Editing a minibinder for a bacterial dehydratase

The starting design is an 88-residue minibinder, modelled with its first helix lying across a mostly hydrophobic helical face of a putative bacterial pterin-4-alpha-carbinolamine dehydratase. Every structure and binding change here comes from a computer model judging predicted interfaces, and none is measured.

Target: MHQRLNSTEIDQGLKQLHNWTLDAHNASIHNEWEFDSFKSAMRFFLKIGELAEKLDHHPELLSNFRHIKIRLMTHDAYGLTCKDFELAIEIDQLIKQEFSAHLS

Starting design: SKELELMRIVFKAFVKMGWLIIIFRRNKDGSSKEWIVDPEDPDALDKVDDIIDELLANPDLEYVQAKFKKPGVNGAEYLHLPMSEASN

Computed backbone of the complex, before any changes:
């Protein structure tokens, strides 16, 4: 059972992340990136799908040409859980390791 | 359009991974159309091809957007946002 995080836990989680924004209701976090090409954006999008399958936790994925937005929340907890932060950390690592050269 | 052909590849990959895809297109006259591709539909991959072929044949296409959701899993729901047109 994944329990909804309190404000202190959320603040601690955010300190481990890069450029993630907490929504006004402390219920979700999101980040976004602009890629240098449609191909690299779609490659990232596919990698996120694969990561979501590996971790059995699926983000909200939004695609706008070379612009990718990701939102994380745990629906049945009505907010954020450790699973959201675990996935966000993995996404930051993916960007850093494989996609940093493809960002505008 | 190179972008639509790449979307074909991406949409099929997500269908094979079990994702539901909601595809929305807007024409220059403001009209819109939506498709839902159910990954459990045995014809889902063919439906992606039919949708992309329809979009490729559409001279009035302004933009396409897609929303991806994994049915029955715990996680964030997908929100609908416009995809930028890969301009003509």
């Amino acid at each position: 059972m994944h329990q909804r995080l309190n404000s202190t836990e959320i603040d601690q989680g955010l300190k481990q992340l890069h450029n993630w924004t907490l929504d006004a209701h402390n219920a979700s976090i999101h980040n976004e990136w602009e890629f240098d090409s449609f191909k690299s954006a779609m490659r990232f999008f596919l990698k996120i799908g694969e990561l979501a399958e590996k971790l059995d936790h699926h983000p909200e994925l939004l695609s706008n040409f070379r612009h990718i937005k990701i939102r994380l929340m745990t629906h049945d907890a009505y907010g954020l859980t450790c699973k959201d932060f675990e996935l966000a950390i993995e996404i930051d690592q993916l960007i850093k390791q494989e996609f940093s050269a493809h960002l505008s | 359009s190179k972008e639509l052909e790449l979307m074909r590849i991406v949409f099929k990959a997500f269908v094979k991974m079990g994702w539901l895809i909601i595809i929305f297109r807007r024409n220059k006259d403001g009209s819109s159309k939506e498709w839902i591709v159910d990954p459990e539909d045995p014809d889902a991959l063919d439906k992606v091809d039919d949708i992309i072929d329809e979009l490729l044949a559409n001279p009035d296409l302004e933009y396409v957007q897609a929303k991806f959701k994994k049915p029955g899993v715990n996680g964030a729901e997908y929100l609908h946002l416009p995809m930028s047109e890969a301009s003509n």

Along that binder helix, E3, L6, M7, V10, F14 and M17 cover the target's F38, M42, F45, L46, G49 and their neighbours. Just past it, binder W19 lies against target A52, H58 and L61 and hydrogen-bonds to E53. Binder F68, on the third strand, meets target F45, and the loop that follows runs along the target's E60, L62 and N64.

Each variant is built on the best design so far, called the reference, and compared with it. The starting design is the first reference.

1. What does N74→T do at the rim of the interface? Binder N74, in a loop, only grazes target H57, T74, H75 and D76. The variant ranks about level with the reference, which stays. Threonine just brushes target D76, and the binder settles differently, bringing its K67 against target E60 and its L81 against target R71. Such a glancing position probably contributes little with either side chain.

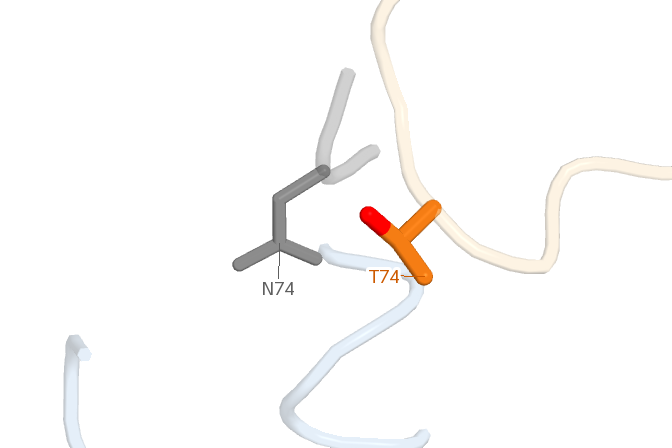
N74→T, with the old binder overlaid on the new pose, the old side chain gray and the new one orange; target residues, blue in these close-ups, are too distant to appear here. Dashes in these pictures mark polar contacts in a single prediction; the text counts only contacts that most of the models share.

2. What comes of pairing G75→S with E85→Q? Both are binder loop positions: G75 skims target H75, and E85 has no lasting contact. The variant is a better predicted binder and becomes the reference. Neither new side chain holds on to the target, but the binder repositions, with its K67 meeting target E60 and its K70 hydrogen-bonding to target H58. The benefit may be indirect, and it cannot be assigned to either edit alone.

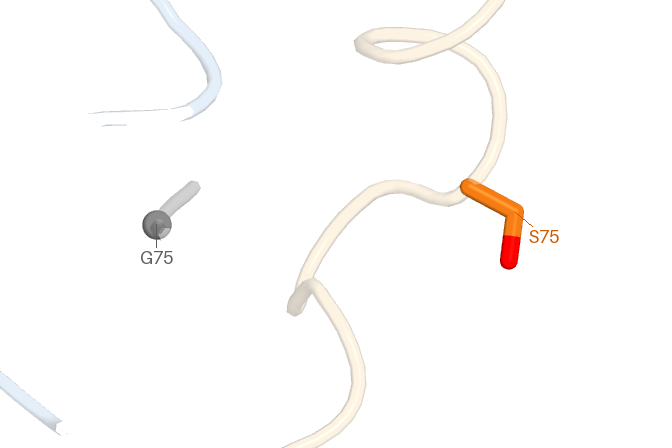
G75→S, with the old binder overlaid on the new pose and no target residue near enough to draw.

3. How does an aromatic ring fare in L6→Y? Binder L6, on the first helix, rests against target F38, K39 and M42. Predicted affinity decreases, so the edit is dropped. Tyrosine keeps F38 and K39 but misses M42, and as the binder moves, its K70 loses the hydrogen bond to target H58. Leucine's branched, nonpolar tip likely fits beside the methionine better than a flat ring does.

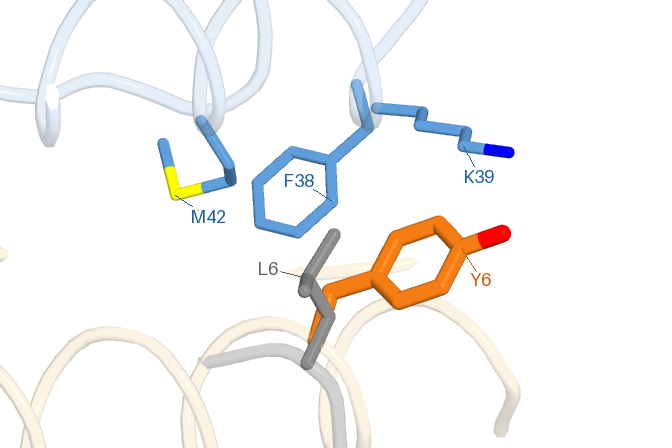
L6→Y beside target F38, K39 and M42.

4. What happens next door with M7→D? Binder M7 leans on the ring of target F38. The variant scores far below the reference and is discarded. The model cannot place it with confidence, so there are no new contacts to read. Plausibly a short, charged side chain is a poor partner for phenylalanine, and aspartate is also less comfortable in a helix than methionine.

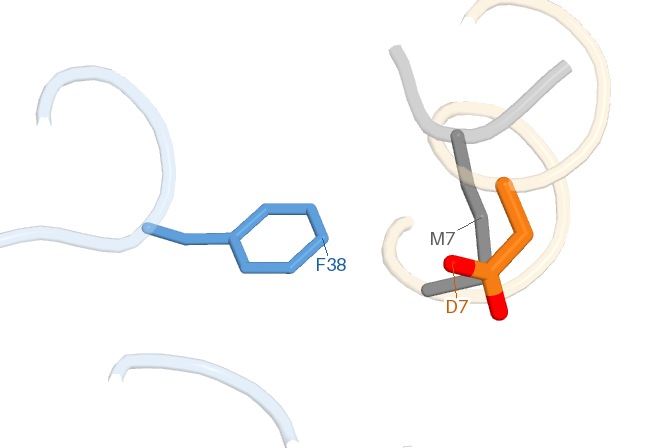
M7→D with target F38.

5. Does adding a charge with Q65→E matter? Binder Q65, on the third strand, touches target N64. Predicted affinity is essentially unchanged, and the reference stands. Glutamate touches target L62 instead, which suggests that this position can trade one neighbour for another at little cost.

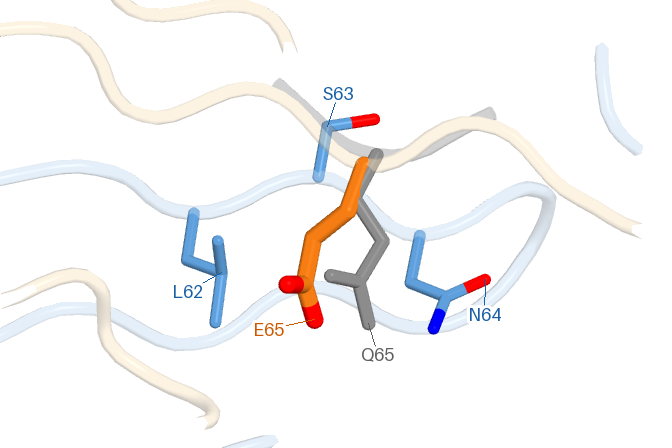
Q65→E near target L62, S63 and N64.

6. What about Q85→M, near the binder's end? Q85 makes no persistent contact with the target. The variant ranks alongside the reference and is not kept. Methionine finds no partner either, so its hydrophobic side chain seems to have nothing to cover.

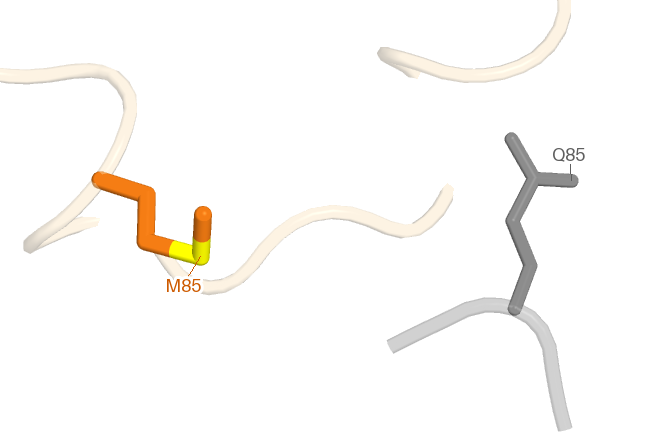
Q85→M, with the old binder overlaid on the new pose and no target residue within drawing range.

7. How does the same tail respond to A86→D? Binder A86 also stays clear of the target. The variant scores about the same, leaving the reference in place. Aspartate remains off the interface, where a charge is presumably easy to accommodate. The hydrogen bond from binder K70 to target H58 disappears, apparently without consequence.

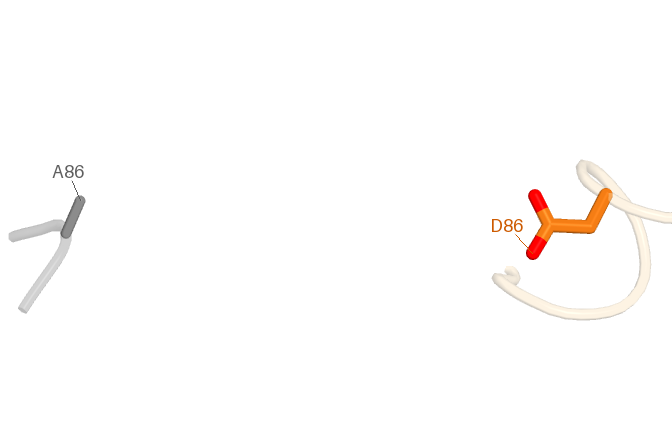
A86→D, with the old binder overlaid on the new pose and no target residue close enough to show.

8. What do W19→Y and F68→E do together? Binder W19 spreads over target A52, H58, P59 and L61 and hydrogen-bonds to E53. Binder F68 touches target F45 and L61, and its backbone hydrogen-bonds to that of L61. The variant is a poorer predicted binder and is set aside. Both new side chains contact only target H58, glutamate with a hydrogen bond. The binder slides, and the backbone bond to target S63 passes from its A66 to its V64. Lost hydrophobic cover is a likely cause, though this variant cannot separate the edits.

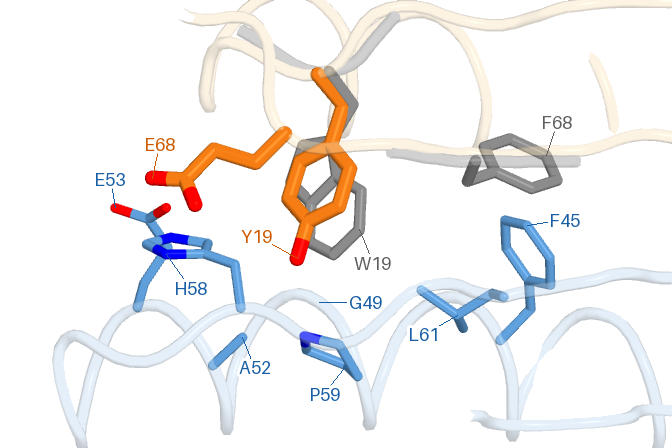
W19→Y and F68→E among target F45, G49, A52, E53, H58, P59 and L61.

9. What does A66→P do to the third strand? Binder A66 makes a backbone hydrogen bond with target S63. Predicted affinity holds about steady, and the reference is retained. Proline also rests against S63 and keeps the bond, presumably through its carbonyl, since it has no backbone NH. The binder adjusts, its K67 gaining target L62 while its K70 loses the bond to target H58, with no clear net effect.

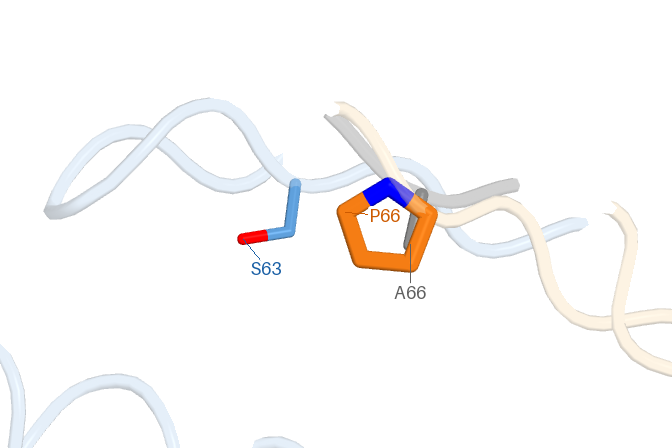
A66→P next to target S63.

10. How do the modest edits V10→I and S87→T play out? Binder V10 sits mid-helix against target M42 and L46, while S87 is free of the target. The variant ranks lower and is not carried forward. Isoleucine touches the same residues and threonine still touches nothing, but the binder moves and its W19 leaves target P59. The extra bulk at position 10 may nudge the helix, although neither edit is tested alone.

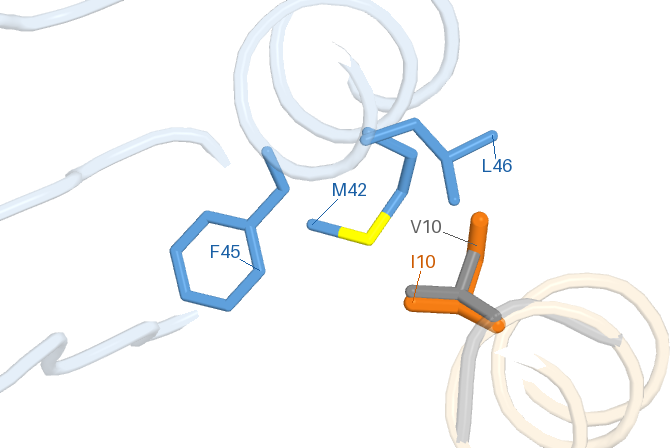
V10→I with target M42, F45 and L46.

11. What follows from swapping a ring for an amide in Y78→N? Binder Y78, in a loop, lies against target H75. Predicted affinity increases, and this variant is the new reference. Asparagine makes no lasting contact with the target, so the contacts do not explain the gain.

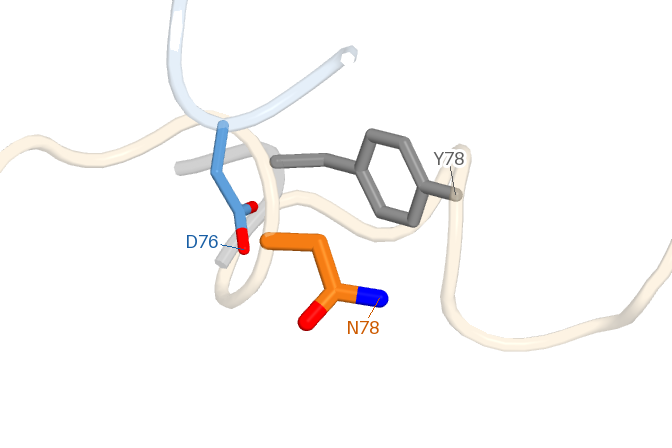
Y78→N near target D76, with the old binder overlaid on the new pose.

12. What is the effect of removing a charge with K67→I? Binder K67, on the third strand, lies along target E60 and forms a salt bridge with it. The variant scores level with the reference, which is kept. Isoleucine touches target E60 and L62. The added nonpolar contact may offset the salt bridge, or the bridge may be worth little to begin with.

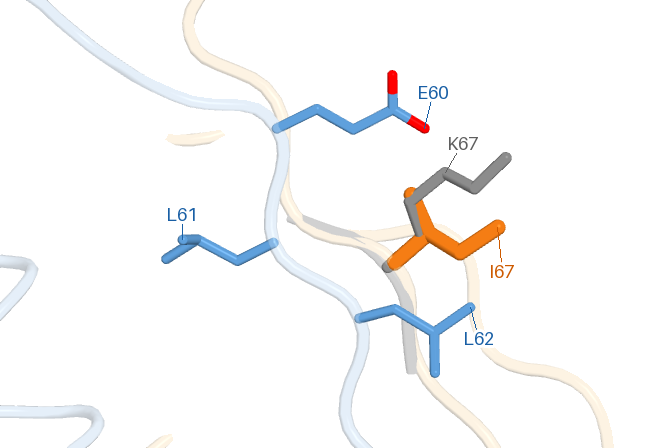
K67→I beside target E60, L61 and L62.

13. How does F14→I, one hydrophobic residue for another, turn out? Binder F14 reaches from the first helix to target F45, L46, G49 and L61. Predicted affinity is far lower, and the edit is rejected. Isoleucine retains only F45 and L46. The binder also shifts, and its W19 loses both target L61 and the hydrogen bond to E53. Glycine has no side chain, so target G49 probably leaves a hollow that a ring can fill and isoleucine cannot.

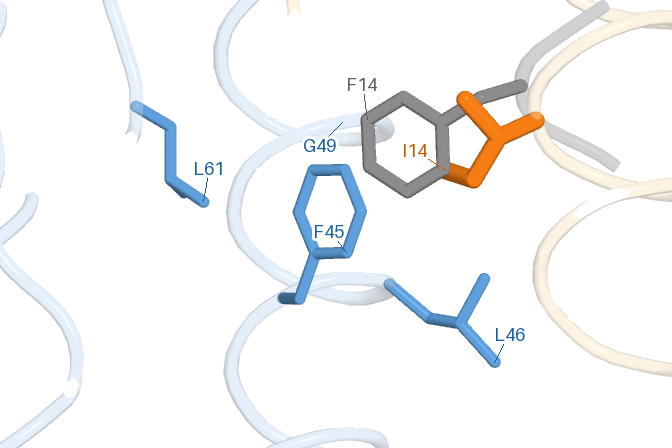
F14→I among target F45, L46, G49 and L61.

14. What does V10→D do one turn earlier? Binder V10 is nestled against target M42 and L46. The variant is a much poorer predicted binder, so valine stays. Aspartate touches only M42, and binder L6 loses its own contact with that methionine. Burying a carboxylate among nonpolar side chains costs it its water with nothing in return, which likely explains the drop.

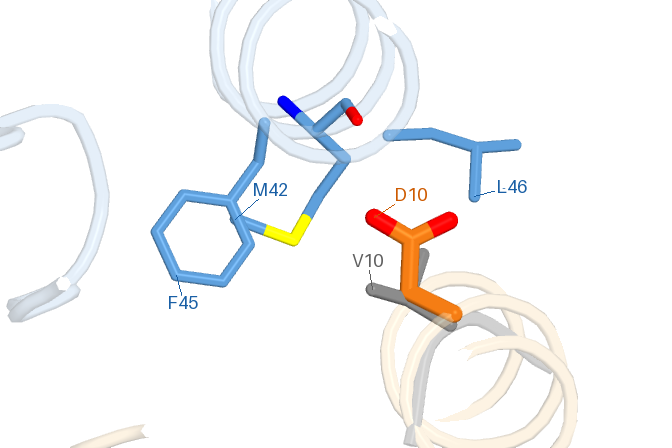
V10→D with target M42, F45 and L46.

15. And an acid near a target lysine, as in L6→E? Binder L6 contacts target F38, K39 and M42. This variant scores below the reference and is dropped. Glutamate stays against F38 and K39, but forms no salt bridge and lets go of M42. Tyrosine lost the same contact, which suggests that covering M42 is an important part of leucine's job.

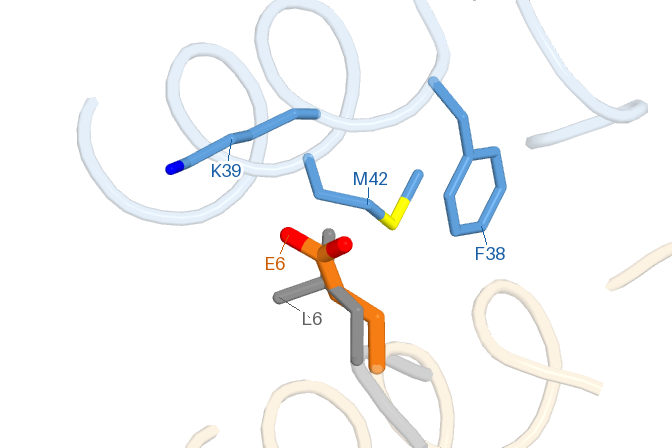
L6→E beside target F38, K39 and M42.

16. What does a much larger side chain do in A66→F? Binder A66 meets the target only through its backbone hydrogen bond with S63. The variant ranks higher and takes over as the reference. Phenylalanine preserves that bond and lies against target F38, M42, F45 and S63. It appears to fill hydrophobic space that neither alanine nor proline reaches, enough to outweigh the loss of the hydrogen bond between binder W19 and target E53.

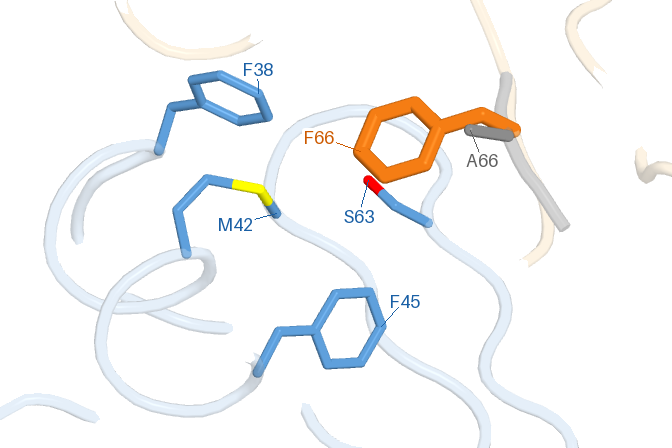
A66→F among target F38, M42, F45 and S63.

17. What happens when N78→Y restores the original tyrosine? Binder N78 has no regular partner on the target. Predicted affinity hardly moves, and the reference keeps its asparagine. Tyrosine makes no stable contact this time either. The earlier gain from Y78→N may therefore depend on the rest of the design, and it is weak evidence for any preference here.

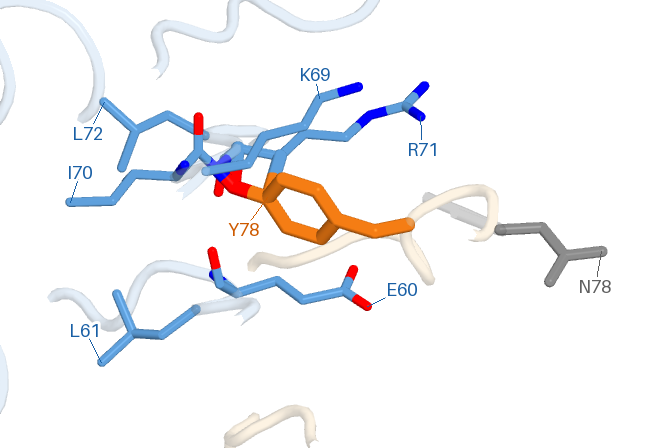
N78→Y, with the old binder overlaid on the new pose and target E60, L61, K69, I70, R71 and L72 drawn.

18. What if W19→Y accompanies N78→Y? Binder W19 covers target A52, H58, P59 and L61, while N78 sits off the interface. The variant ranks far lower, and the reference remains. Y19 touches only target H58 and Y78 stays unengaged; a new hydrogen bond from binder N74 to the backbone of target H75 does not compensate. Since N78→Y alone made little difference, W19→Y is the likely cause, its smaller ring apparently unable to span the patch.

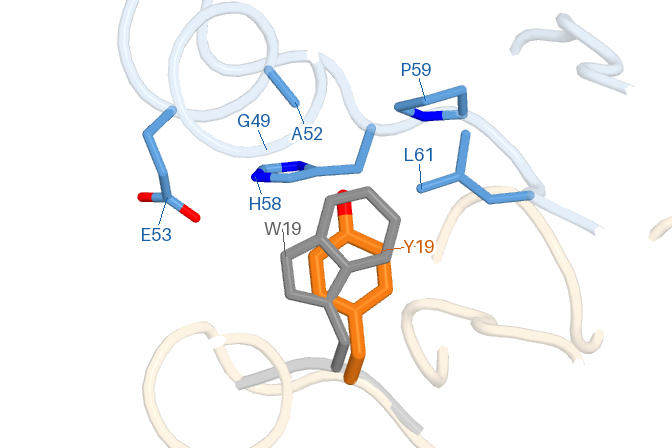
W19→Y among target G49, A52, E53, H58, P59 and L61.

The best design overall is variant 16, which carries A66→F, G75→S, Y78→N and E85→Q. Its predicted affinity is far higher than the starting design's, and its interface is modelled with confidence.

Final design: SKELELMRIVFKAFVKMGWLIIIFRRNKDGSSKEWIVDPEDPDALDKVDDIIDELLANPDLEYVQFKFKKPGVNSAENLHLPMSQASN

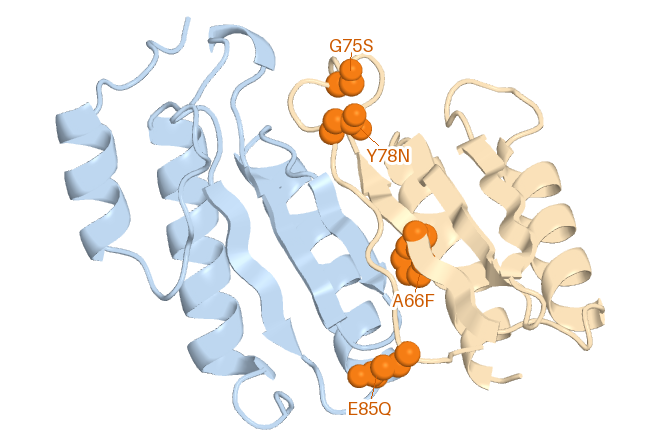
The final complex, with the target pale blue, the binder pale orange and the side chains that differ from the start as orange spheres.

For this target, the predictions favor close hydrophobic cover of the face running from F38 to G49 and across to L61. On the binder's helix, that means leucine at 6 to reach target M42, methionine at 7 against target F38, a compact valine at 10 on target M42 and L46, and phenylalanine at 14 over target G49. Tryptophan at 19 is favored for its breadth, which seems to count for more than its hydrogen bond.

On the binder's third strand, the predictions favor backbone hydrogen bonds to target L61 and S63, with phenylalanine at 66 reaching into the same hydrophobic face. Phenylalanine at 68 looks worth keeping, though it is never edited alone. Binder positions 65, 67, 74, 85 and 86 tolerate the single edits tried, and the gains involving 75, 78 and 85 have no direct contact to explain them. The edits to avoid, by these predictions, are acids at 6, 7 or 10, tyrosine at 6, and smaller replacements for the rings at 14 and 19.